Q: The target is a lipocalin-like domain-containing protein, possibly just one domain of it: MLKSAFTSIRSVGIILFLITGGISSYAFQCYTDKQQCLTWSNGCLDQAYDYSTEAQLKKWDISITNDCFLRFRKTYNNGKQEYYSFKLNRFSDLDYWGTAHSGLLRIKTQANDIIVQTYNDPKGNIDSMTTVLSIPAKNMEPERLDSLRQALLQLKML

The starting minibinder is: FSIEELKIIIALLEMQIHFLELMIEASESWGGPQALKRAKATKKILKEVREDLAEAREELAKKQ

A model of the two together, with the target as the first chain:
């Protein structure tokens, strides 16, 4: 009687653990796929941007937000700022000109979807749109470029 | 304006509204004091363009 009661308690505990574990694993996998793409893409873009080629650059940031805006900001020594942004649902293609060591990463959109805004521009601030965002890049091996393209295409679908 | 001229004006106003809406969305995504100030100014322009569009649509309806 005592051994049978212990066996039943263990069996119930194992069943509850398996059910709970299964549900958590499914929810984690769905969330992790988006967050994995964002984390990888943001790391890739941050590492790839070759800021050493930019004249008079004070600071920058480049990222993809959780709502899938690609954003790039440059601040120059004279205080001028350039803001570039677009929604990834407008992303069309990724192009690259140069060598794996050094080149130009070109992020293309379907139309004039890239918003360009300037602040503290001595010539006057602008609001404009463009089709291609060109970023100086370093260490962009073919496999890394292809992985970035696929990550952006996956984020476009969200 | 003629019917055809009004149709062109309406198409241009609709395209301008689309661009203004995109600029507001971009500014709000950036956030911060200067970007939100720019978004507010753009919303004021958007209101004026929407009023112009409504007027152009009313004029077209009168001629048809």
């Amino acid at each position: 009687m005592l051994k049978s009661a212990f066996t039943s308690i263990r069996s119930v505990g194992i069943i509850l653990f398996l059910i709970t574990g299964g549900i958590s694993s499914y929810a984690f996998q769905c969330y992790t796929d988006k967050q994995q793409c964002l984390t990888w893409s943001n790391g890739c873009l941050d590492q790839a941007y070759d800021y050493s080629t930019e004249a008079q650059l004070k600071k920058w940031d480049i990222s993809i937000t959780n709502d899938c805006f690609l954003r790039f900001r440059k601040t120059y020594n004279n205080g001028k700022q350039e803001y570039y942004s677009f929604k990834l649902n407008r992303f069309s293609d990724l192009d690259y000109w140069g060598t794996a060591h050094s080149g130009l990463l070109r992020i293309k959109t379907q139309a004039n979807d890239i918003i360009v805004q300037t602040y503290n521009d001595p010539k006057g601030n602008i609001d404009s749109m463009t089709t291609v965002l060109s970023i100086p890049a370093k260490n962009m091996e073919p496999e890394r470029l292809d992985s970035l393209r696929q990550a952006l295409l996956q984020l476009k679908m969200l | 304006f003629s019917i055809e001229e009004l149709k062109i004006i309406i198409a241009l106003l609709e395209m301008q509204i689309h661009f203004l809406e995109l600029m507001i969305e971009a500014s709000e995504s950036w956030g911060g004091p200067q970007a939100l100030k720019r978004a507010k100014a753009t919303k004021k322009i958007l209101k004026e363009v929407r009023e112009d569009l409504a007027e152009a649509r009313e004029e077209l309806a009168k001629k048809q």

A: All structures and binding outcomes here are model predictions, so experiments might show something different.

Q: Suppose the first candidate has isoleucine in place of Gln34, a residue in the binder's second helix that hydrogen-bonds to target Gln81 and Tyr83 and rests against Tyr119. Would that be an upgrade?

A: No, a predicted downgrade, so the starting design remains the reference, the best so far and the base for the next candidate. No reliable bound structure emerges, plausibly because isoleucine's side chain cannot form either hydrogen bond.

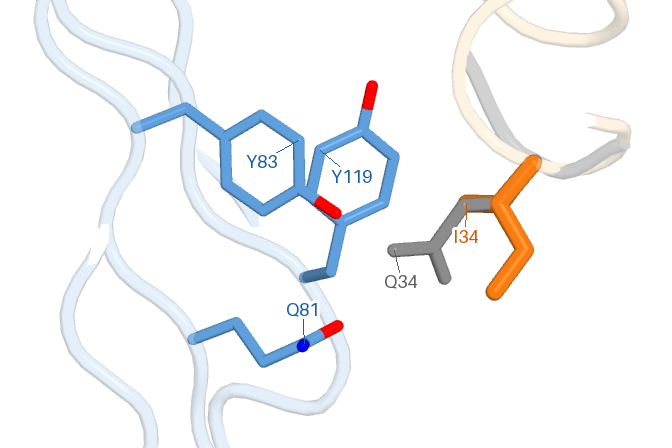
Isoleucine (orange) in place of Gln34 (gray), overlaid on the earlier pose, with target Gln81, Tyr83 and Tyr119 in blue. Each close-up shows one of several predicted models, with close polar atoms joined by dashes; the discussion ignores those that don't recur across predictions.

Q: Trp30, in the binder's first helix, lies against target Arg71, Phe72, Arg73 and Tyr83. Should a candidate with valine in its place bind worse than the reference?

A: Yes, it is predicted to bind far worse. Its placement on the target is uncertain, and valine is probably too small to cover the strand surface that the indole ring spans.

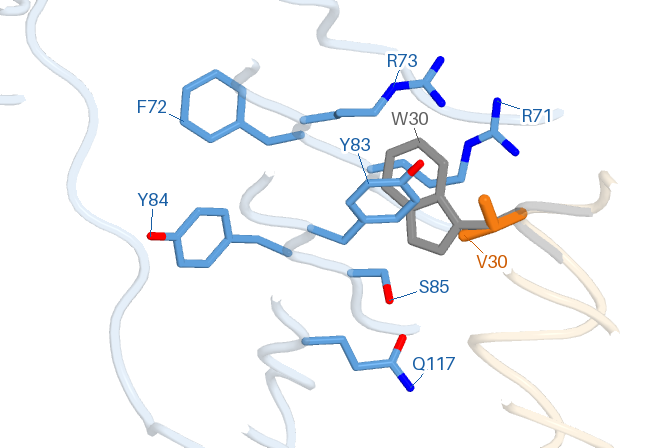
Valine in place of Trp30, overlaid on the earlier pose beside target Arg71, Phe72, Arg73 and Tyr83.

Q: Characterize the effect of leucine in place of Phe19, which touches target Met129 from the first helix.

A: Unfavorable: modelled binding suffers. Leucine still reaches Met129, so the contacts alone do not explain the loss. The broader aromatic ring may fit there better.

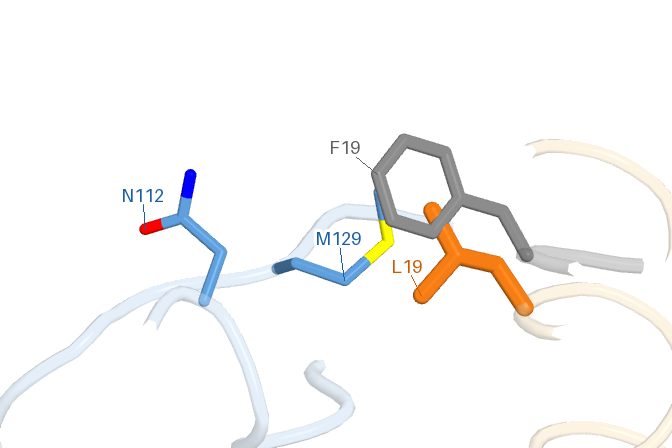
Leucine in place of Phe19, with target Asn112 and Met129.

Q: Take tyrosine in place of Glu25, aspartate in place of Ser29 and serine in place of Arg38. In the first helix, Glu25 forms a salt bridge with target Lys87, Ser29 makes a backbone hydrogen bond with target Arg71, and both touch target Phe69. In the second, Arg38 engages the target's Thr118 backbone, Tyr119 and Asp127. Does binding go down?

A: Yes, predicted binding goes down, and the bound arrangement is unclear. Losing the salt bridges to Lys87 and Asp127 could matter, but no single mutation can be blamed.

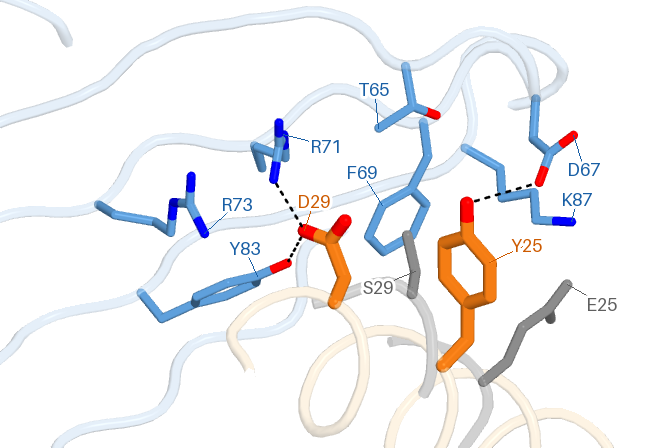
Aspartate in place of Ser29 and tyrosine in place of Glu25, with target Phe69, Arg71 and Lys87.

Q: Suppose the first helix gets methionine in place of Leu22, leucine in place of Glu25 and histidine in place of Ser27. Leu22 touches target Ile115 and Met129, Glu25 pairs with target Lys87, and Ser27 hydrogen-bonds to target Gln117. Is that an upgrade?

A: No, a large predicted downgrade, with no dependable model of the complex. Leucine cannot keep the salt bridge, and histidine may crowd serine's spot, though the effects cannot be separated.

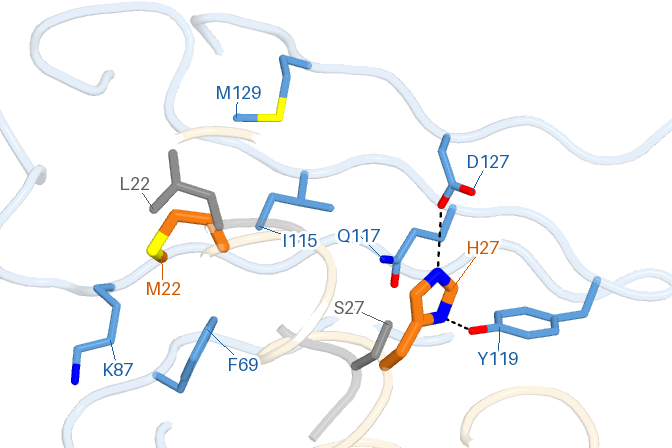
Histidine in place of Ser27 and methionine in place of Leu22, with target Ile115, Gln117 and Met129.

Q: Gly32, in the loop between the binder's helices, has no steady contact with the target. Should a candidate with glutamate in its place bind worse than the reference?

A: No, it is predicted to bind far better, and it becomes the reference. Glu32 forms a salt bridge with target Arg73 and both hydrogen-bonds to and leans on target Tyr83. The gain likely comes from giving an idle loop position a carboxylate that complements a positive charge and a hydroxyl nearby.

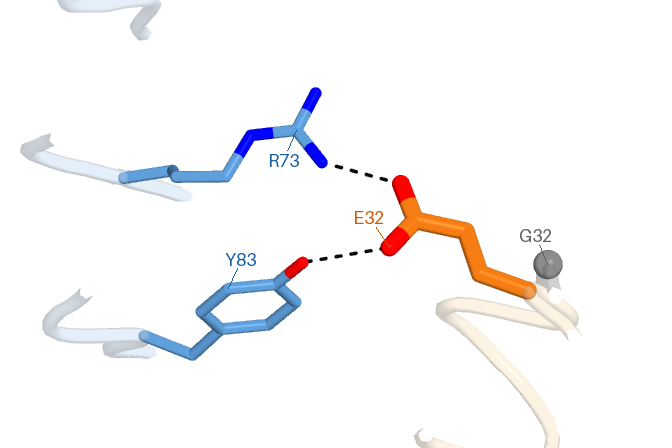
Glutamate in place of Gly32, with target Arg73 and Tyr83.

Q: Characterize valine in place of Phe19, glutamate in place of Ser29 and tyrosine in place of Ala35, taken together. Phe19 meets target Met129, Ser29 meets target Phe69 and Arg71, and Ala35, in the second helix, only grazes target Tyr119.

A: Strongly unfavorable: computed binding suffers greatly. Tyr35 adds hydrogen bonds to target Arg73 and Gln81, and binder Ala26 gains contact with target Tyr83. However, position 29 loses its backbone hydrogen bond, binder Glu32 loses its hydrogen bond to Tyr83, and binder Glu25 and Trp30 lose some packing. The new contacts may come at the expense of better ones.

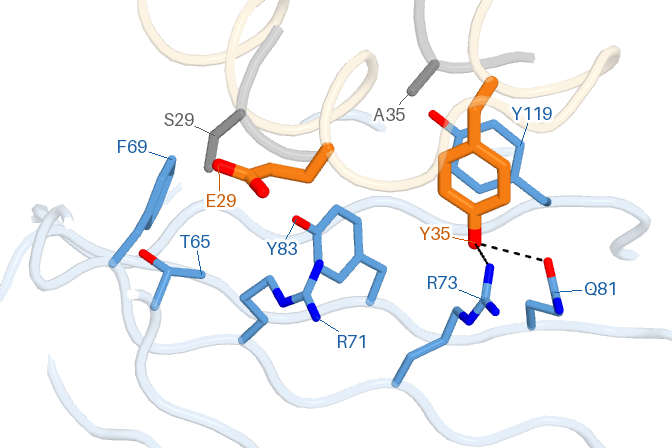
Glutamate in place of Ser29 and tyrosine in place of Ala35, with target Phe69, Arg71, Arg73, Gln81 and Tyr83.

Q: With tyrosine in place of Trp30, which covers target Arg71, Phe72, Arg73 and Tyr83, does binding go down?

A: Yes, it drops sharply in the prediction, and the binder finds no convincing position. An aromatic ring alone seems insufficient, perhaps because this patch needs the breadth of tryptophan's fused rings.

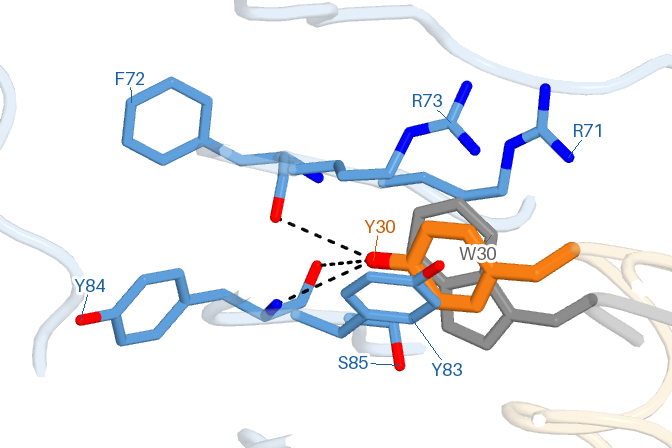
Tyrosine in place of Trp30, with target Arg71, Phe72, Arg73 and Tyr83.

Q: Suppose the loop has aspartate in place of Glu32, the partner of target Arg73 and Tyr83. Would that be an upgrade?

A: No, the prediction is more of a wash, so Glu32 stays. Aspartate keeps the salt bridge, hydrogen bond and packing, which suggests that the carboxylate matters more than the exact side-chain length.

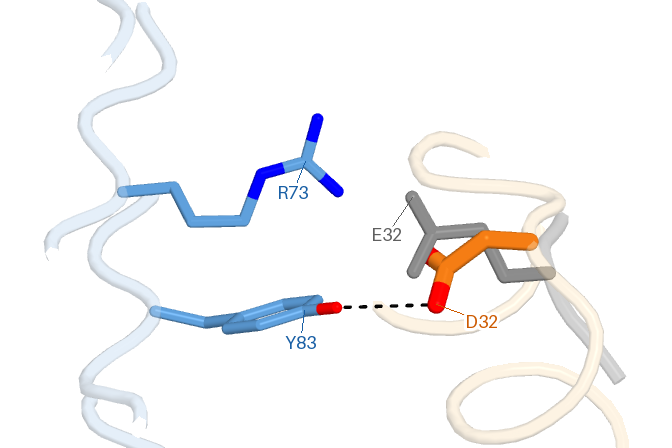
Aspartate in place of Glu32, with target Arg73 and Tyr83.

Q: Should a candidate with phenylalanine in place of Trp30, over target Arg71, Phe72, Arg73 and Tyr83, bind worse than the reference?

A: Yes, it is expected to bind far worse. Phenylalanine retains both arginines and Tyr83 and picks up target Ser85, but loses Phe72. Its smaller, less electron-rich ring probably offers the arginines a poorer surface than indole does.

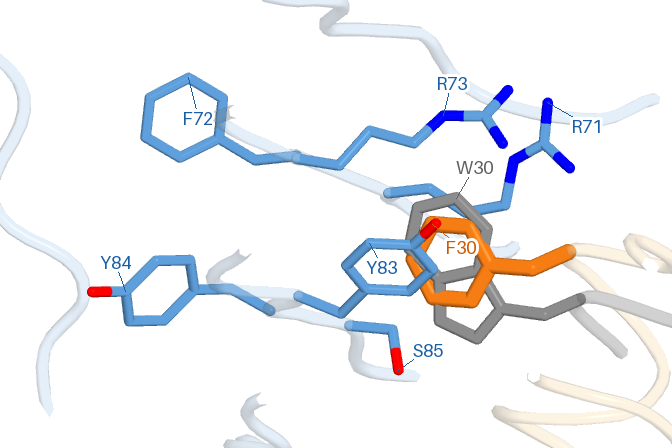
Phenylalanine in place of Trp30, with target Arg71, Phe72, Arg73, Tyr83 and Ser85.

Q: Characterize glutamine in place of Ala26, leucine in place of Glu32 and tyrosine in place of Arg38. Ala26 touches target Ile115 from the first helix, and Glu32 engages target Arg73 and Tyr83. Arg38 pairs with target Asp127 and hydrogen-bonds to the target backbone at Thr118 and Ile126.

A: Very unfavorable: predicted binding suffers badly, leaving no trustworthy bound structure. The charges behind both salt bridges are gone, and glutamine may not fit alanine's space. Any of these could contribute.

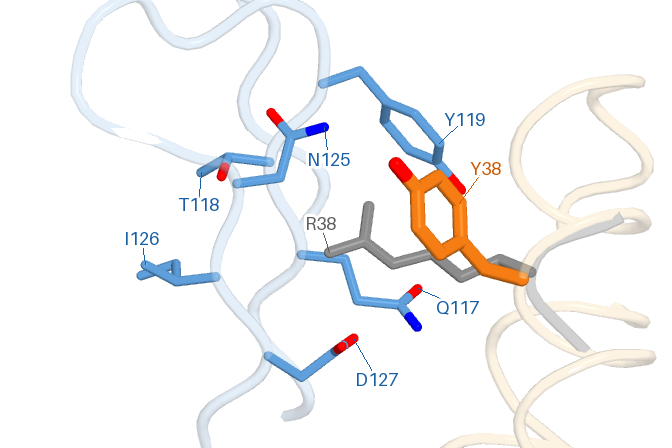
Tyrosine in place of Arg38, overlaid on the earlier pose beside target Thr118, Tyr119, Ile126 and Asp127.

Q: Does binding go down with threonine in place of Trp30, on the target patch around Arg71, Arg73 and Tyr83?

A: Yes, modelled binding falls steeply, and the new contacts are uncertain. Like valine, threonine is short and branched, and presumably leaves much of the patch uncovered.

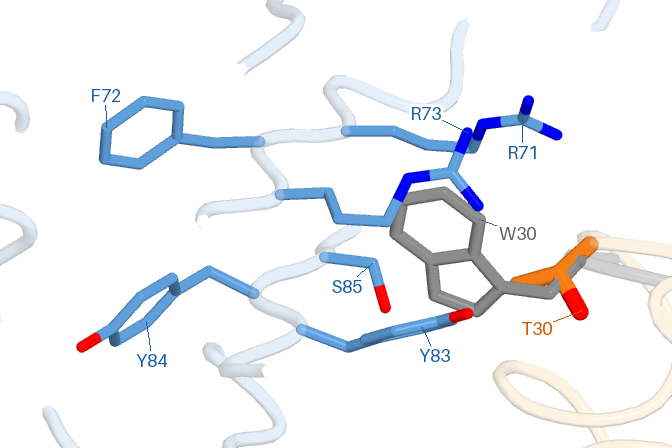
Threonine in place of Trp30, overlaid on the earlier pose beside target Arg71, Arg73 and Tyr83.

Q: Suppose the first helix has valine in place of Met23, which touches target Ile115, Asp127 and Met129. Is that an upgrade?

A: Yes, a predicted upgrade, and the new reference. Val23 keeps Ile115 and Asp127, binder Phe19 now reaches both as well, and binder Trp30 gains a hydrogen bond to target Ser85. Binder Arg38 loses its bond to target Ile126. The compact valine may leave room for Phe19, one helical turn away, to settle against the target.

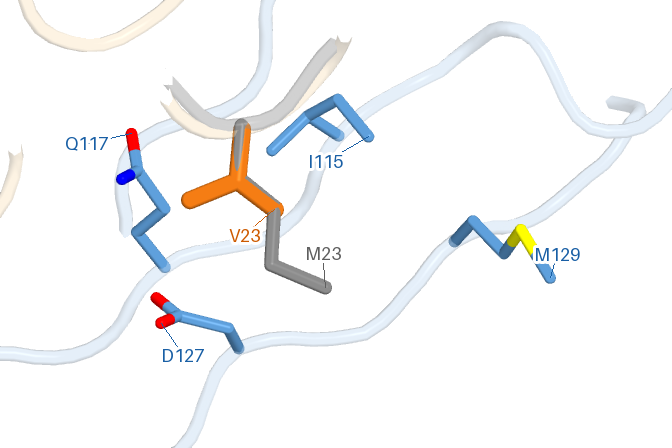
Valine in place of Met23, with target Ile115, Asp127 and Met129.

Q: Should a candidate with serine in place of Ala35, which just brushes target Tyr119, bind worse than the reference?

A: No, it is predicted to bind about the same, so alanine stays. Serine only skims target Tyr83 and Tyr119, and its hydroxyl appears to find no useful partner.

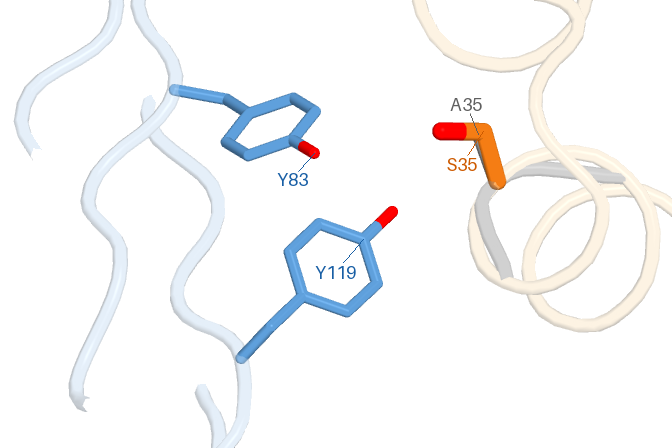
Serine in place of Ala35, with target Tyr83 and Tyr119.

Q: Characterize methionine in place of Leu22, asparagine in place of Ser29 and valine in place of Ala35. Leu22 rests on target Ile115, Ser29 meets target Phe69 and Arg71, and Ala35 scarcely reaches target Tyr119.

A: Favorable: computed binding improves, and all three mutations enter the reference. Met22 adds contact with target Asp113. Asn29 keeps serine's contacts and adds hydrogen bonds to target Asp67 and Arg71, while Val35 nestles against target Tyr83 and Tyr119. Binder Arg38 regains its bond to target Ile126, though Trp30 loses its bond to target Ser85. Modestly longer reach may help at each site, but no mutation can be credited alone.

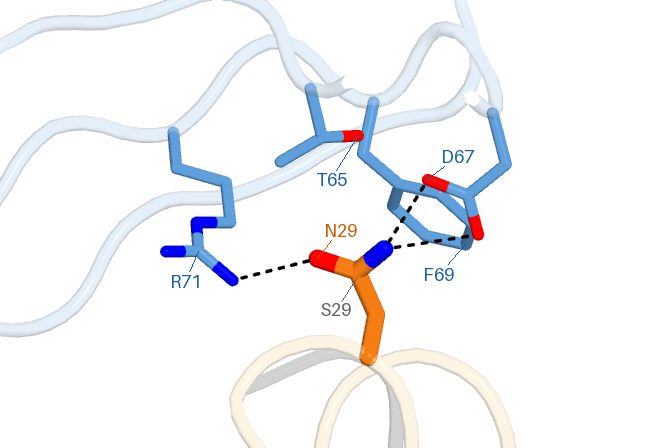
Asparagine in place of Ser29, with target Asp67, Phe69 and Arg71.

Q: With phenylalanine in place of Val23, which sits against target Ile115 and Asp127, does binding go down?

A: Yes, predicted binding goes down. Phe23 keeps both contacts and adds target Ser128, but binder Phe19 loses those same residues. The two rings seem to compete for one surface, consistent with a compact residue suiting position 23.

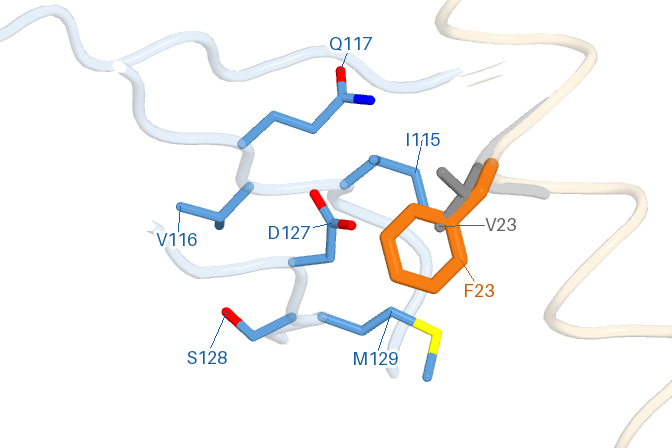
Phenylalanine in place of Val23, with target Ile115, Asp127 and Ser128.

Q: Suppose there is serine in place of Glu25, threonine in place of Trp30 and tryptophan in place of Gln34. Glu25 pairs with target Lys87, Trp30 covers the patch around target Arg71 and Arg73, and Gln34 hydrogen-bonds to target Gln81 and Tyr83. Would that be an upgrade?

A: No, a large predicted downgrade, with no clear way of docking. Threonine at position 30 is very costly by itself in an earlier candidate and may account for much of this. The other mutations also remove polar partners for the target.

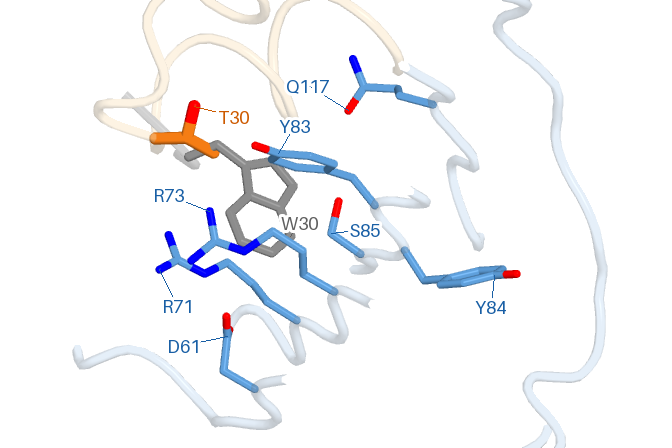
Threonine in place of Trp30, overlaid on the earlier pose beside target Arg71, Arg73, Tyr83 and Ser85.

Q: Take asparagine in place of Ser27, glutamate in place of Trp30 and glutamine in place of Arg38. Ser27 bonds to target Gln117, Trp30 lies on target Arg71 and Arg73, and Arg38 holds target Asp127 and nearby backbone. Should this bind worse than the reference?

A: Yes, it is predicted to bind far worse, and its contacts cannot be read reliably. Glutamate might seem suited to the arginines, but charge probably cannot replace the indole's broad face. Losing the Asp127 salt bridge may add to the cost.

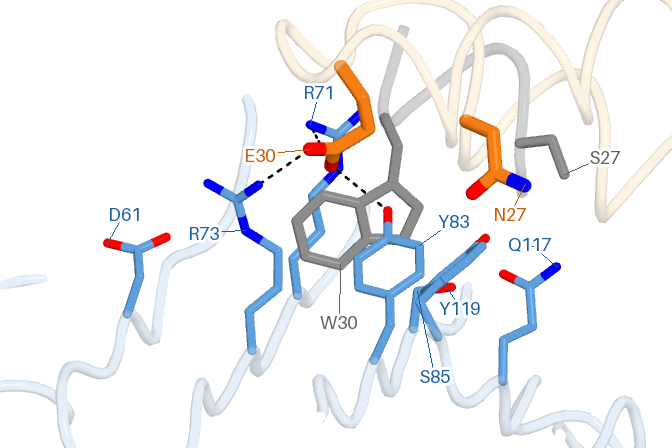
Glutamate in place of Trp30 and asparagine in place of Ser27, with target Arg71, Arg73, Tyr83 and Gln117.

Q: Which design is best overall?

A: The one carrying Met22, Val23, Asn29, Glu32 and Val35: FSIEELKIIIALLEMQIHFLEMVIEASENWGEPQVLKRAKATKKILKEVREDLAEAREELAKKQ

It is predicted to bind far better than the starting design, with a confidently modelled interface.

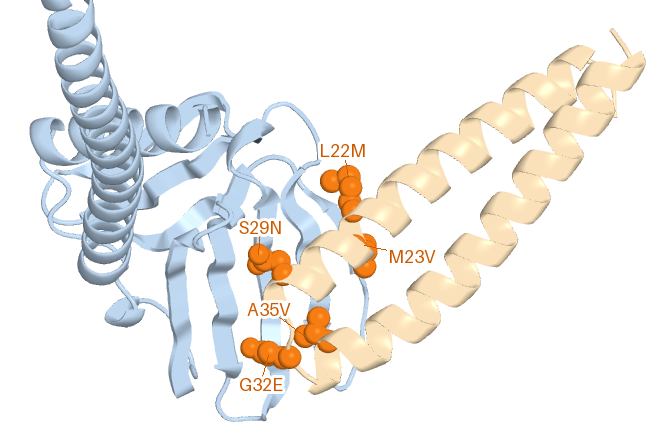
The final complex, with the target pale blue, the binder pale orange and side chains that differ from the start as orange spheres.

Q: What does this target want from a binder?

A: The predictions favor tryptophan at binder position 30, spread over target Arg71, Phe72, Arg73 and Tyr83, and glutamate or aspartate at position 32 to engage Arg73 and Tyr83. They also favor Gln34 for hydrogen bonds to target Gln81 and Tyr83, and an aromatic Phe19 beside a compact Val23 near target Ile115 and Asp127.

Binder Met22, Asn29 and Val35 are favored as a group. The salt bridges from Glu25 to target Lys87 and from Arg38 to target Asp127 look worth keeping, as does the hydrogen bond from Ser27 to target Gln117, though that evidence comes only from combined mutations.

Above all, the predictions argue against replacing Trp30, even with another aromatic residue. They also disfavor shrinking Phe19, crowding it with a ring at position 23, and trading the amide of Gln34 for a hydrophobic side chain such as isoleucine.